Design review of a minibinder against AdhR

The target is the HTH-type transcriptional regulator AdhR from Veillonella.

Target sequence: MKIGEFSKLVGLSISTLRYYEDQGFLHIERQNGIRNYHAEDIGFVQFIKRLKDMGMPLANIKRYADLRYAGGHTVRERMRLLQDHYQFIENGIKQLEGYKNNLEDKLELYEKVIGKESRE

Starting binder sequence: SELSEKEAEEMFRMFFRLLRRLRKAEARSSGALKKKVRKLREAVADLMGDFMKASSGNSSEAWMKF

Modelled complex:
């Protein structure tokens, strides 16, 4: 199918689809010089969007795509890329929770000081 | 070139743990942080949904698509 129909089908703009191809995330066949999207492109395009929305760095998305197009023998290496990104997200959550807890501790301390001054 | 059912299940368990943690973090957050955590949680949930659809009756083949 042509890019216009494919764009509507996957819910991504034509400019986004061109960008994904330019970055090497997608390898799209040409037929008579025109992009020709196939059924298997639907799932993978949406998967690339998931990786971007999860904050995966562009270099890692490119690496993932290179492995995917290399064939099924790379599936364990692709799994490791997802596991690594899972750990990155997990560490990020822990850090933000730590910052929030530190701020809450300071606010509790400040409230105790205000409370003592008001009871005079 | 195929993942075992055990390996596929381990990946699903990993993402389920992440979803639970993101739901908890989202409930405890507000404002711009809440919106960022929600977007991340939705992306993880969507990814798992993609794999569940593709793996109807054959989890190892789902990874061949992605």
């Amino acid at each position: 199918m042509k890019i216009g129909e494919f764009s509507k089908l996957v819910g991504l703009s034509i400019s986004t689809l061109r960008y994904y191809e330019d970055q090497g995330f997608l390898h799209i066949e040409r037929q008579n010089g025109i992009r020709n999207y196939h059924a298997e492109d639907i799932g993978f395009v949406q998967f690339i969007k998931r990786l971007k929305d999860m904050g995966m760095p562009l270099a890692n998305i490119k690496r993932y795509a290179d492995l995917r197009y290399a064939g099924g023998h790379t599936v364990r290496e692709r799994m490791r890329l997802l596991q690594d990104h899972y750990q990155f997200i997990e560490n990020g959550i822990k850090q933000l929770e730590g910052y929030k807890n530190n701020l809450e501790d300071k606010l509790e301390l400040y409230e105790k000081v205000i409370g003592k001054e008001s009871r005079e | 070139s195929e993942l075992s059912e055990k390996e596929a299940e381990e990946m699903f368990r990993m993402f389920f743990r992440l979803l639970r943690r993101l739901r908890k973090a989202e409930a405890r957050s507000s404002g711009a942080l809440k919106k960022k955590v929600r977007k991340l949680r939705e992306a993880v949930a969507d990814l798992m949904g993609d794999f569940m659809k593709a793996s109807s009756g054959n989890s190892s083949e789902a990874w061949m698509k992605f």

All structures here are computer models, and every effect on binding is predicted from their interfaces rather than measured.

The first candidate makes the replacement S1N at the binder's N-terminus, where serine only grazes target G72, H73 and V75. Predicted affinity is essentially unchanged, and the starting design remains the template, the best design so far. Asparagine brushes the same residues plus R76, probably too lightly to matter.

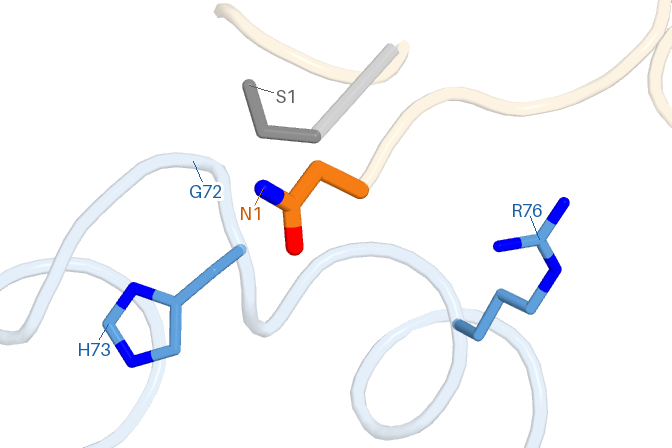
S1N beside target G72, H73 and R76, with the old side chain in gray, the new one in orange and target residues in blue. Only one of the repeated predictions is pictured each time, with dashes for its possible hydrogen bonds; a bond that most other predictions lack is treated as absent in the text.

A25K changes an alanine in the binder's first helix that lies just within reach of target I93 and E97. Predicted binding stays level, so the template stands. Lysine rests against I93 and forms a salt bridge with E97, while binder F15 picks up target Y86. Binder R21 already pairs with E97, which may leave little for a second positive charge to add.

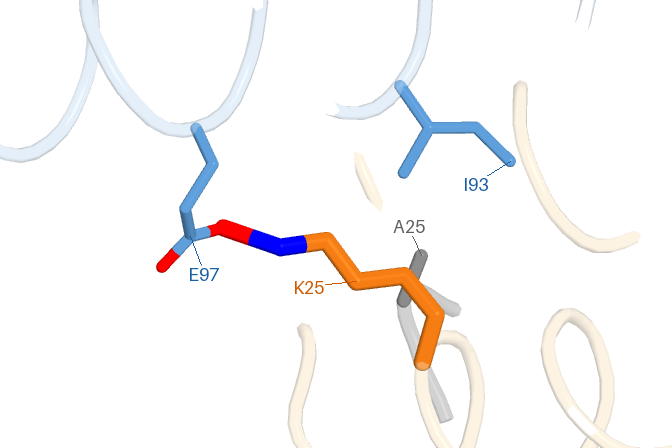
A25K with target I93 and E97.

In the binder's second helix, D50N alters an aspartate that forms a salt bridge with target R50. Predicted affinity decreases sharply, and the replacement is dropped. The candidate cannot be placed reliably on the target, so its contacts are unknown. Asparagine is close to aspartate in size but neutral, which suggests that the negative charge matters here.

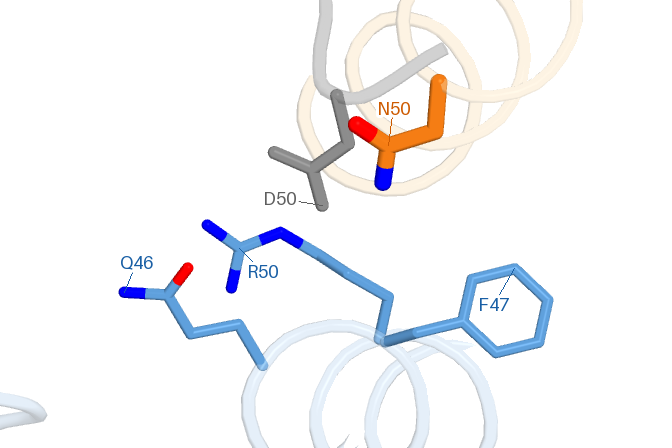
D50N with target Q46, F47 and R50.

M11E replaces a first-helix methionine that lies against target M79, L82 and Q83. It makes no appreciable difference to predicted binding and is not adopted. Glutamate keeps M79 and Q83, loses L82 and adds a hydrogen bond to Q83. The polar gain may offset the nonpolar loss.

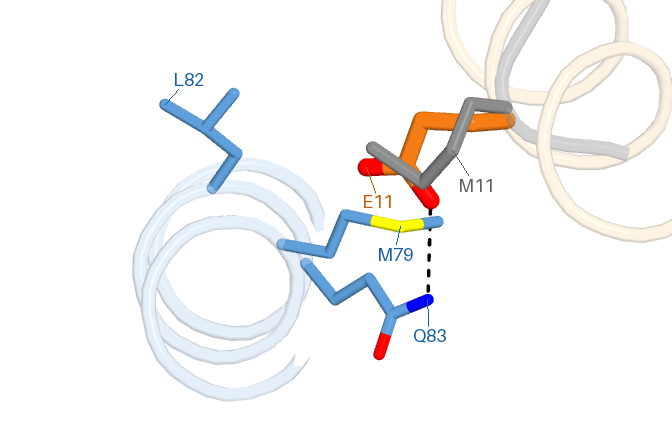
M11E with target M79, L82 and Q83.

S1R returns to the terminal serine and its faint contacts with target G72, H73 and V75. Predicted affinity holds steady, and the template keeps serine. Arginine only skims H73 and R76. Like asparagine, it appears to find nothing firm to hold.

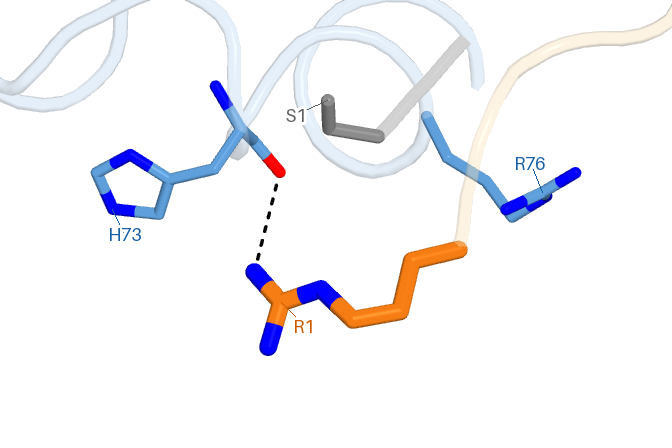
S1R with target H73 and R76, the old binder overlaid on the new pose.

The next candidate carries L22Y, at a first-helix leucine that meets target I93. This is predicted to impair binding severely, and leucine stays. No dependable model of the complex emerges. One possible explanation is that the larger, rigid ring with its polar hydroxyl cannot fit where two aliphatic side chains meet.

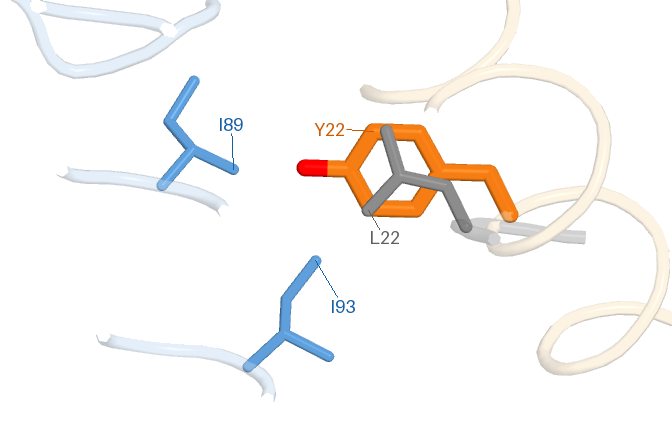
L22Y with target I89 and I93.

One turn earlier, L18H changes a leucine nestled against target Y86 and I89. Predicted affinity decreases, and the candidate is set aside. Histidine touches Y86 and E90 and hydrogen-bonds to the Y86 backbone, but leaves I89. Elsewhere, binder F15 and L47 gain target Y86, and binder R28 pairs with target E97. Meanwhile binder F15, A43 and V44 lose target L82, D53 and M54, respectively. The new contacts apparently fail to make up for the disturbed nonpolar fit.

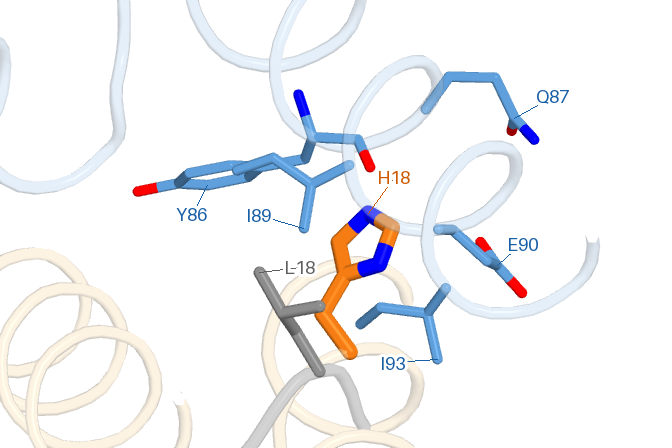
L18H with target Y86, Q87, I89, E90 and I93.

A43M lengthens a second-helix alanine that sits against target D53. The predicted loss of affinity is large, so the template is unchanged. The binder's position on the target becomes uncertain, leaving no contacts to interpret. The helix may approach too closely here to accommodate a long side chain.

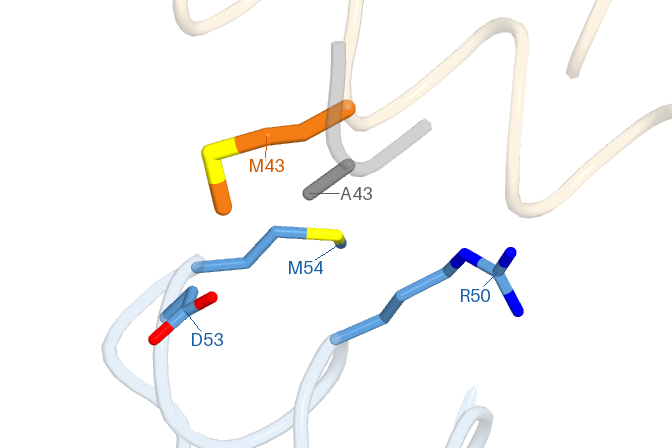
A43M with target R50, D53 and M54.

In the binder's third helix, W63F replaces a tryptophan that touches target V75, M79 and L82 and makes a backbone hydrogen bond to R78. The replacement is predicted to improve binding, and this candidate becomes the template. Phenylalanine retains M79 and the hydrogen bond while giving up V75 and L82. Neighboring binder M64 now reaches V75, and binder R21 loses some contact with target E90. The smaller ring may let this end of the binder settle more comfortably.

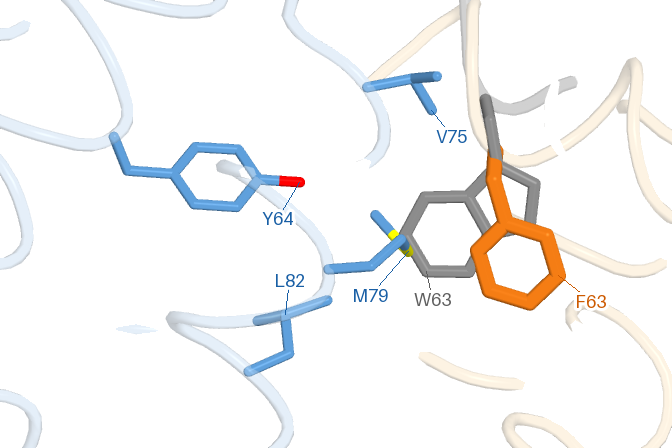
W63F with target Y64, V75, M79 and L82.

On the new template, K39V removes a second-helix lysine that lies against target D53 and forms a salt bridge with it. Predicted affinity falls, and lysine is retained. Valine still touches D53 but cannot pair with its charge, which is the likely cost. Binder L3 also loses target R76, while binder R21 regains its contact with E90.

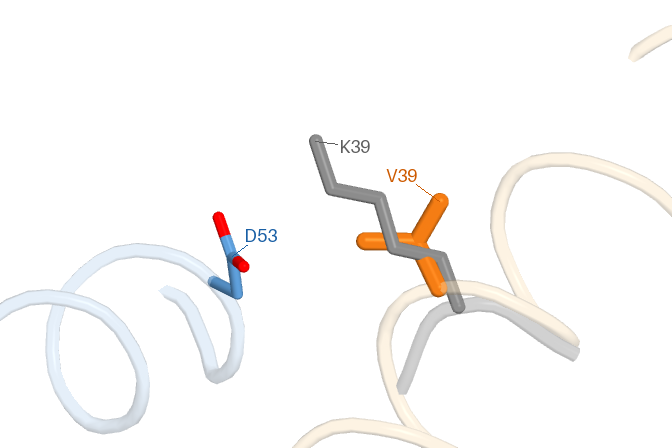
K39V with target D53.

D46S changes another second-helix aspartate, one that engages target R50 through side-chain contact, a salt bridge and a backbone hydrogen bond. It is predicted to impair binding and is not carried forward. Serine still touches R50 but loses both polar interactions, although binder R21 again recovers its E90 contact. Together with D50N, this suggests that the target arginine favors having both acidic partners.

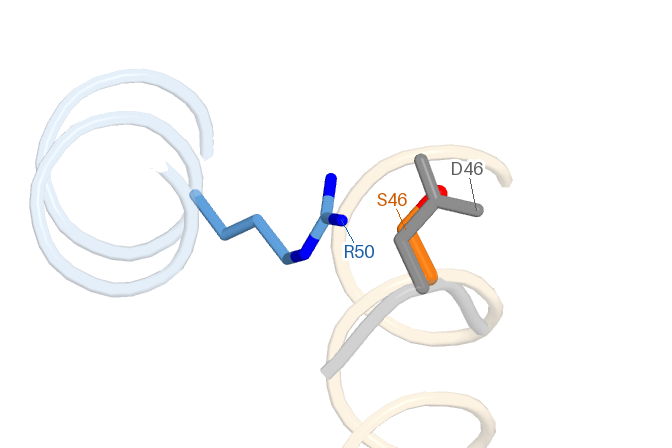
D46S with target R50.

L18F puts an aromatic ring in place of the leucine that contacts target Y86 and I89. Predicted affinity decreases, leaving the template as it is. The binder adopts a different pose, with phenylalanine against target M79, L82, Q83 and Y86. Both rings tried here lose I89, so leucine's shape seems to matter, and hydrophobicity alone appears insufficient.

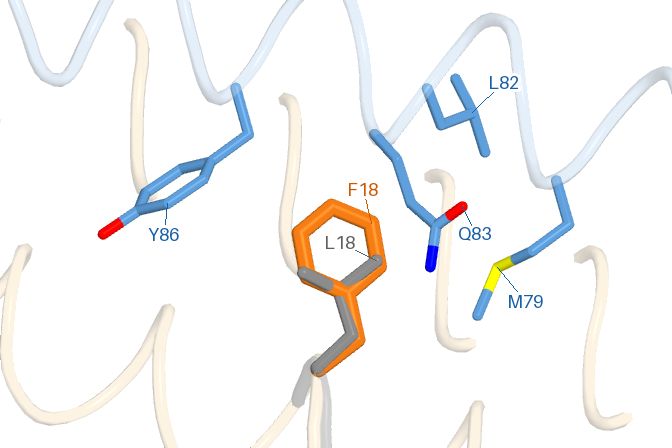
L18F with target M79, L82, Q83 and Y86, the old binder overlaid on the new pose.

L40I swaps a second-helix leucine, in contact with target M54 and I89, for its isomer. Predicted affinity increases, and the template now carries W63F+L40I. Isoleucine touches the same two residues, so the contacts do not explain the gain. Branching closer to the backbone may simply fit this nonpolar patch better.

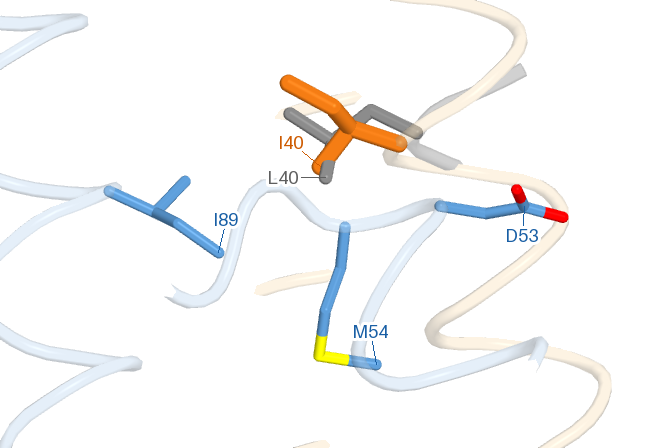
L40I with target D53, M54 and I89.

M64Q alters a third-helix methionine that touches target G72 and V75 and hydrogen-bonds to R78 through its backbone. Predicted binding is about the same, and methionine remains. Glutamine loses G72 but preserves V75 and the hydrogen bond. A polar side chain of similar length seems able to do much the same job.

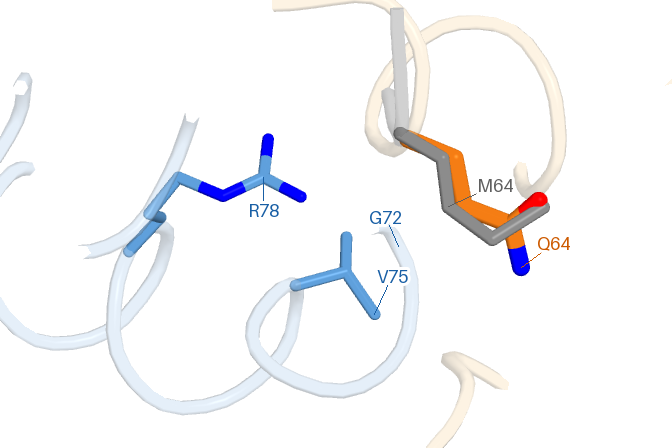
M64Q with target G72, V75 and R78.

Back in the first helix, M14I replaces a methionine that spans target Q83 and Y86. This candidate is predicted to impair binding and is discarded. Isoleucine reaches only Y86, probably because it is shorter and less flexible than methionine.

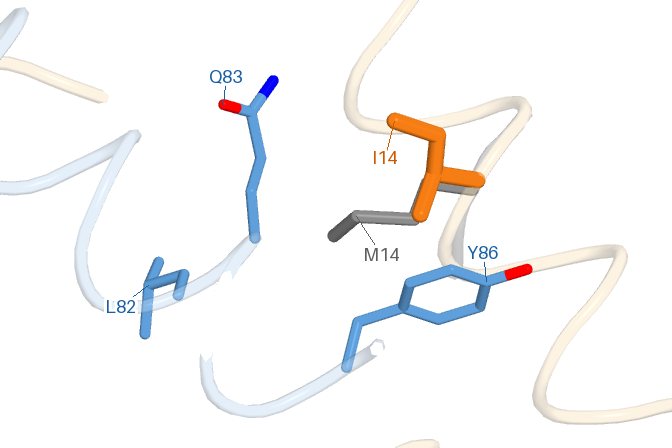
M14I with target L82, Q83 and Y86.

F66Y adds a hydroxyl to the binder's C-terminal phenylalanine, which rests on target G43 and F47 and makes backbone hydrogen bonds to Y64 and R78. Predicted affinity shows no clear change, so the template keeps phenylalanine. Tyrosine preserves all these contacts, though binder M64 loses its backbone hydrogen bond to R78. The hydroxyl appears to be tolerated without contributing.

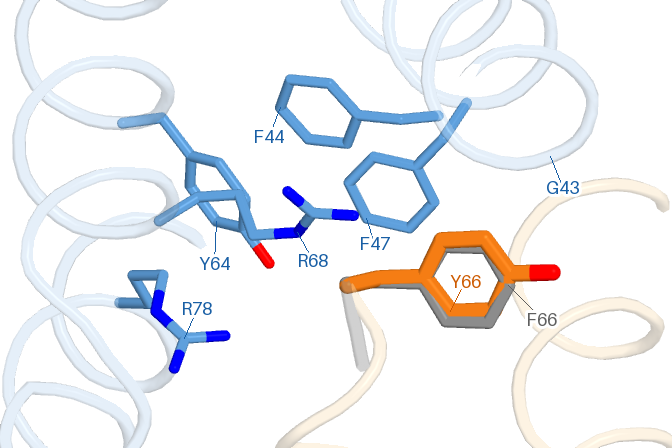
F66Y with target G43, F44, F47, Y64, R68 and R78.

F51A removes a second-helix ring that lies against target F47 and L82. Predicted affinity drops, and the replacement is not kept. Alanine makes no lasting contact with the target. Binder D50 also loses some contact with target R50, and binder M64 loses its hydrogen bond to R78. The ring probably both covers nonpolar surface and steadies the surrounding interface.

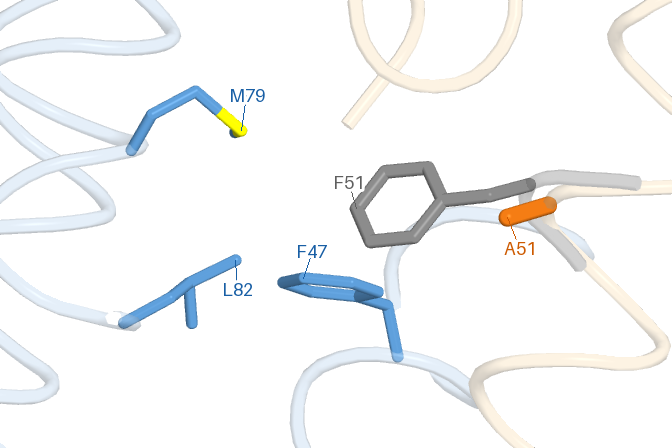
F51A with target F47, M79 and L82.

F63Y adds a hydroxyl to the third-helix phenylalanine that touches target M79 and makes a backbone hydrogen bond to R78. The change is predicted to impair binding, and phenylalanine stays. Tyrosine keeps both interactions, but binder M64 loses target G72 and its own hydrogen bond to R78. Since tryptophan also fares worse than phenylalanine, this site seems to prefer a compact ring with no polar group.

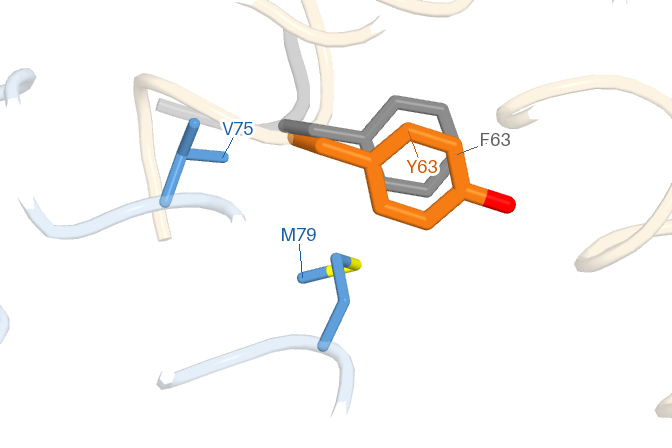
F63Y with target V75 and M79.

The best design overall carries L40I+W63F. Its interface is modelled with confidence, and its predicted binding is much better than that of the starting design.

Final binder sequence: SELSEKEAEEMFRMFFRLLRRLRKAEARSSGALKKKVRKIREAVADLMGDFMKASSGNSSEAFMKF

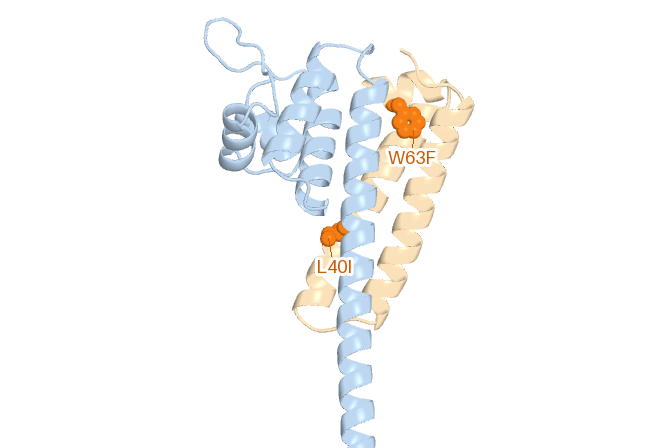
The final complex, with the target in pale blue, the binder in pale orange and the side chains that differ from the start as orange spheres.

The predictions favor a binder that covers this target's nonpolar surface with closely fitting side chains. On the binder, that means leucine at 18 against target Y86 and I89, leucine at 22 against I93, and isoleucine at 40 against M54 and I89. It also means methionine at 14 reaching target Q83 and Y86, phenylalanine at 51 against F47 and L82, and phenylalanine at 63 against M79. Alongside these, the models favor complementary charges: binder D46 and D50 for target R50, and binder K39 for target D53.

The predictions argue against neutralizing those charges, placing rings at binder positions 18 or 22, enlarging the alanine at 43, shortening the side chains at 14 or 51, or using tyrosine or tryptophan at 63. Binder positions 1, 11, 25, 64 and 66 accept the replacements tried with little predicted effect, even where a new salt bridge or hydrogen bond forms.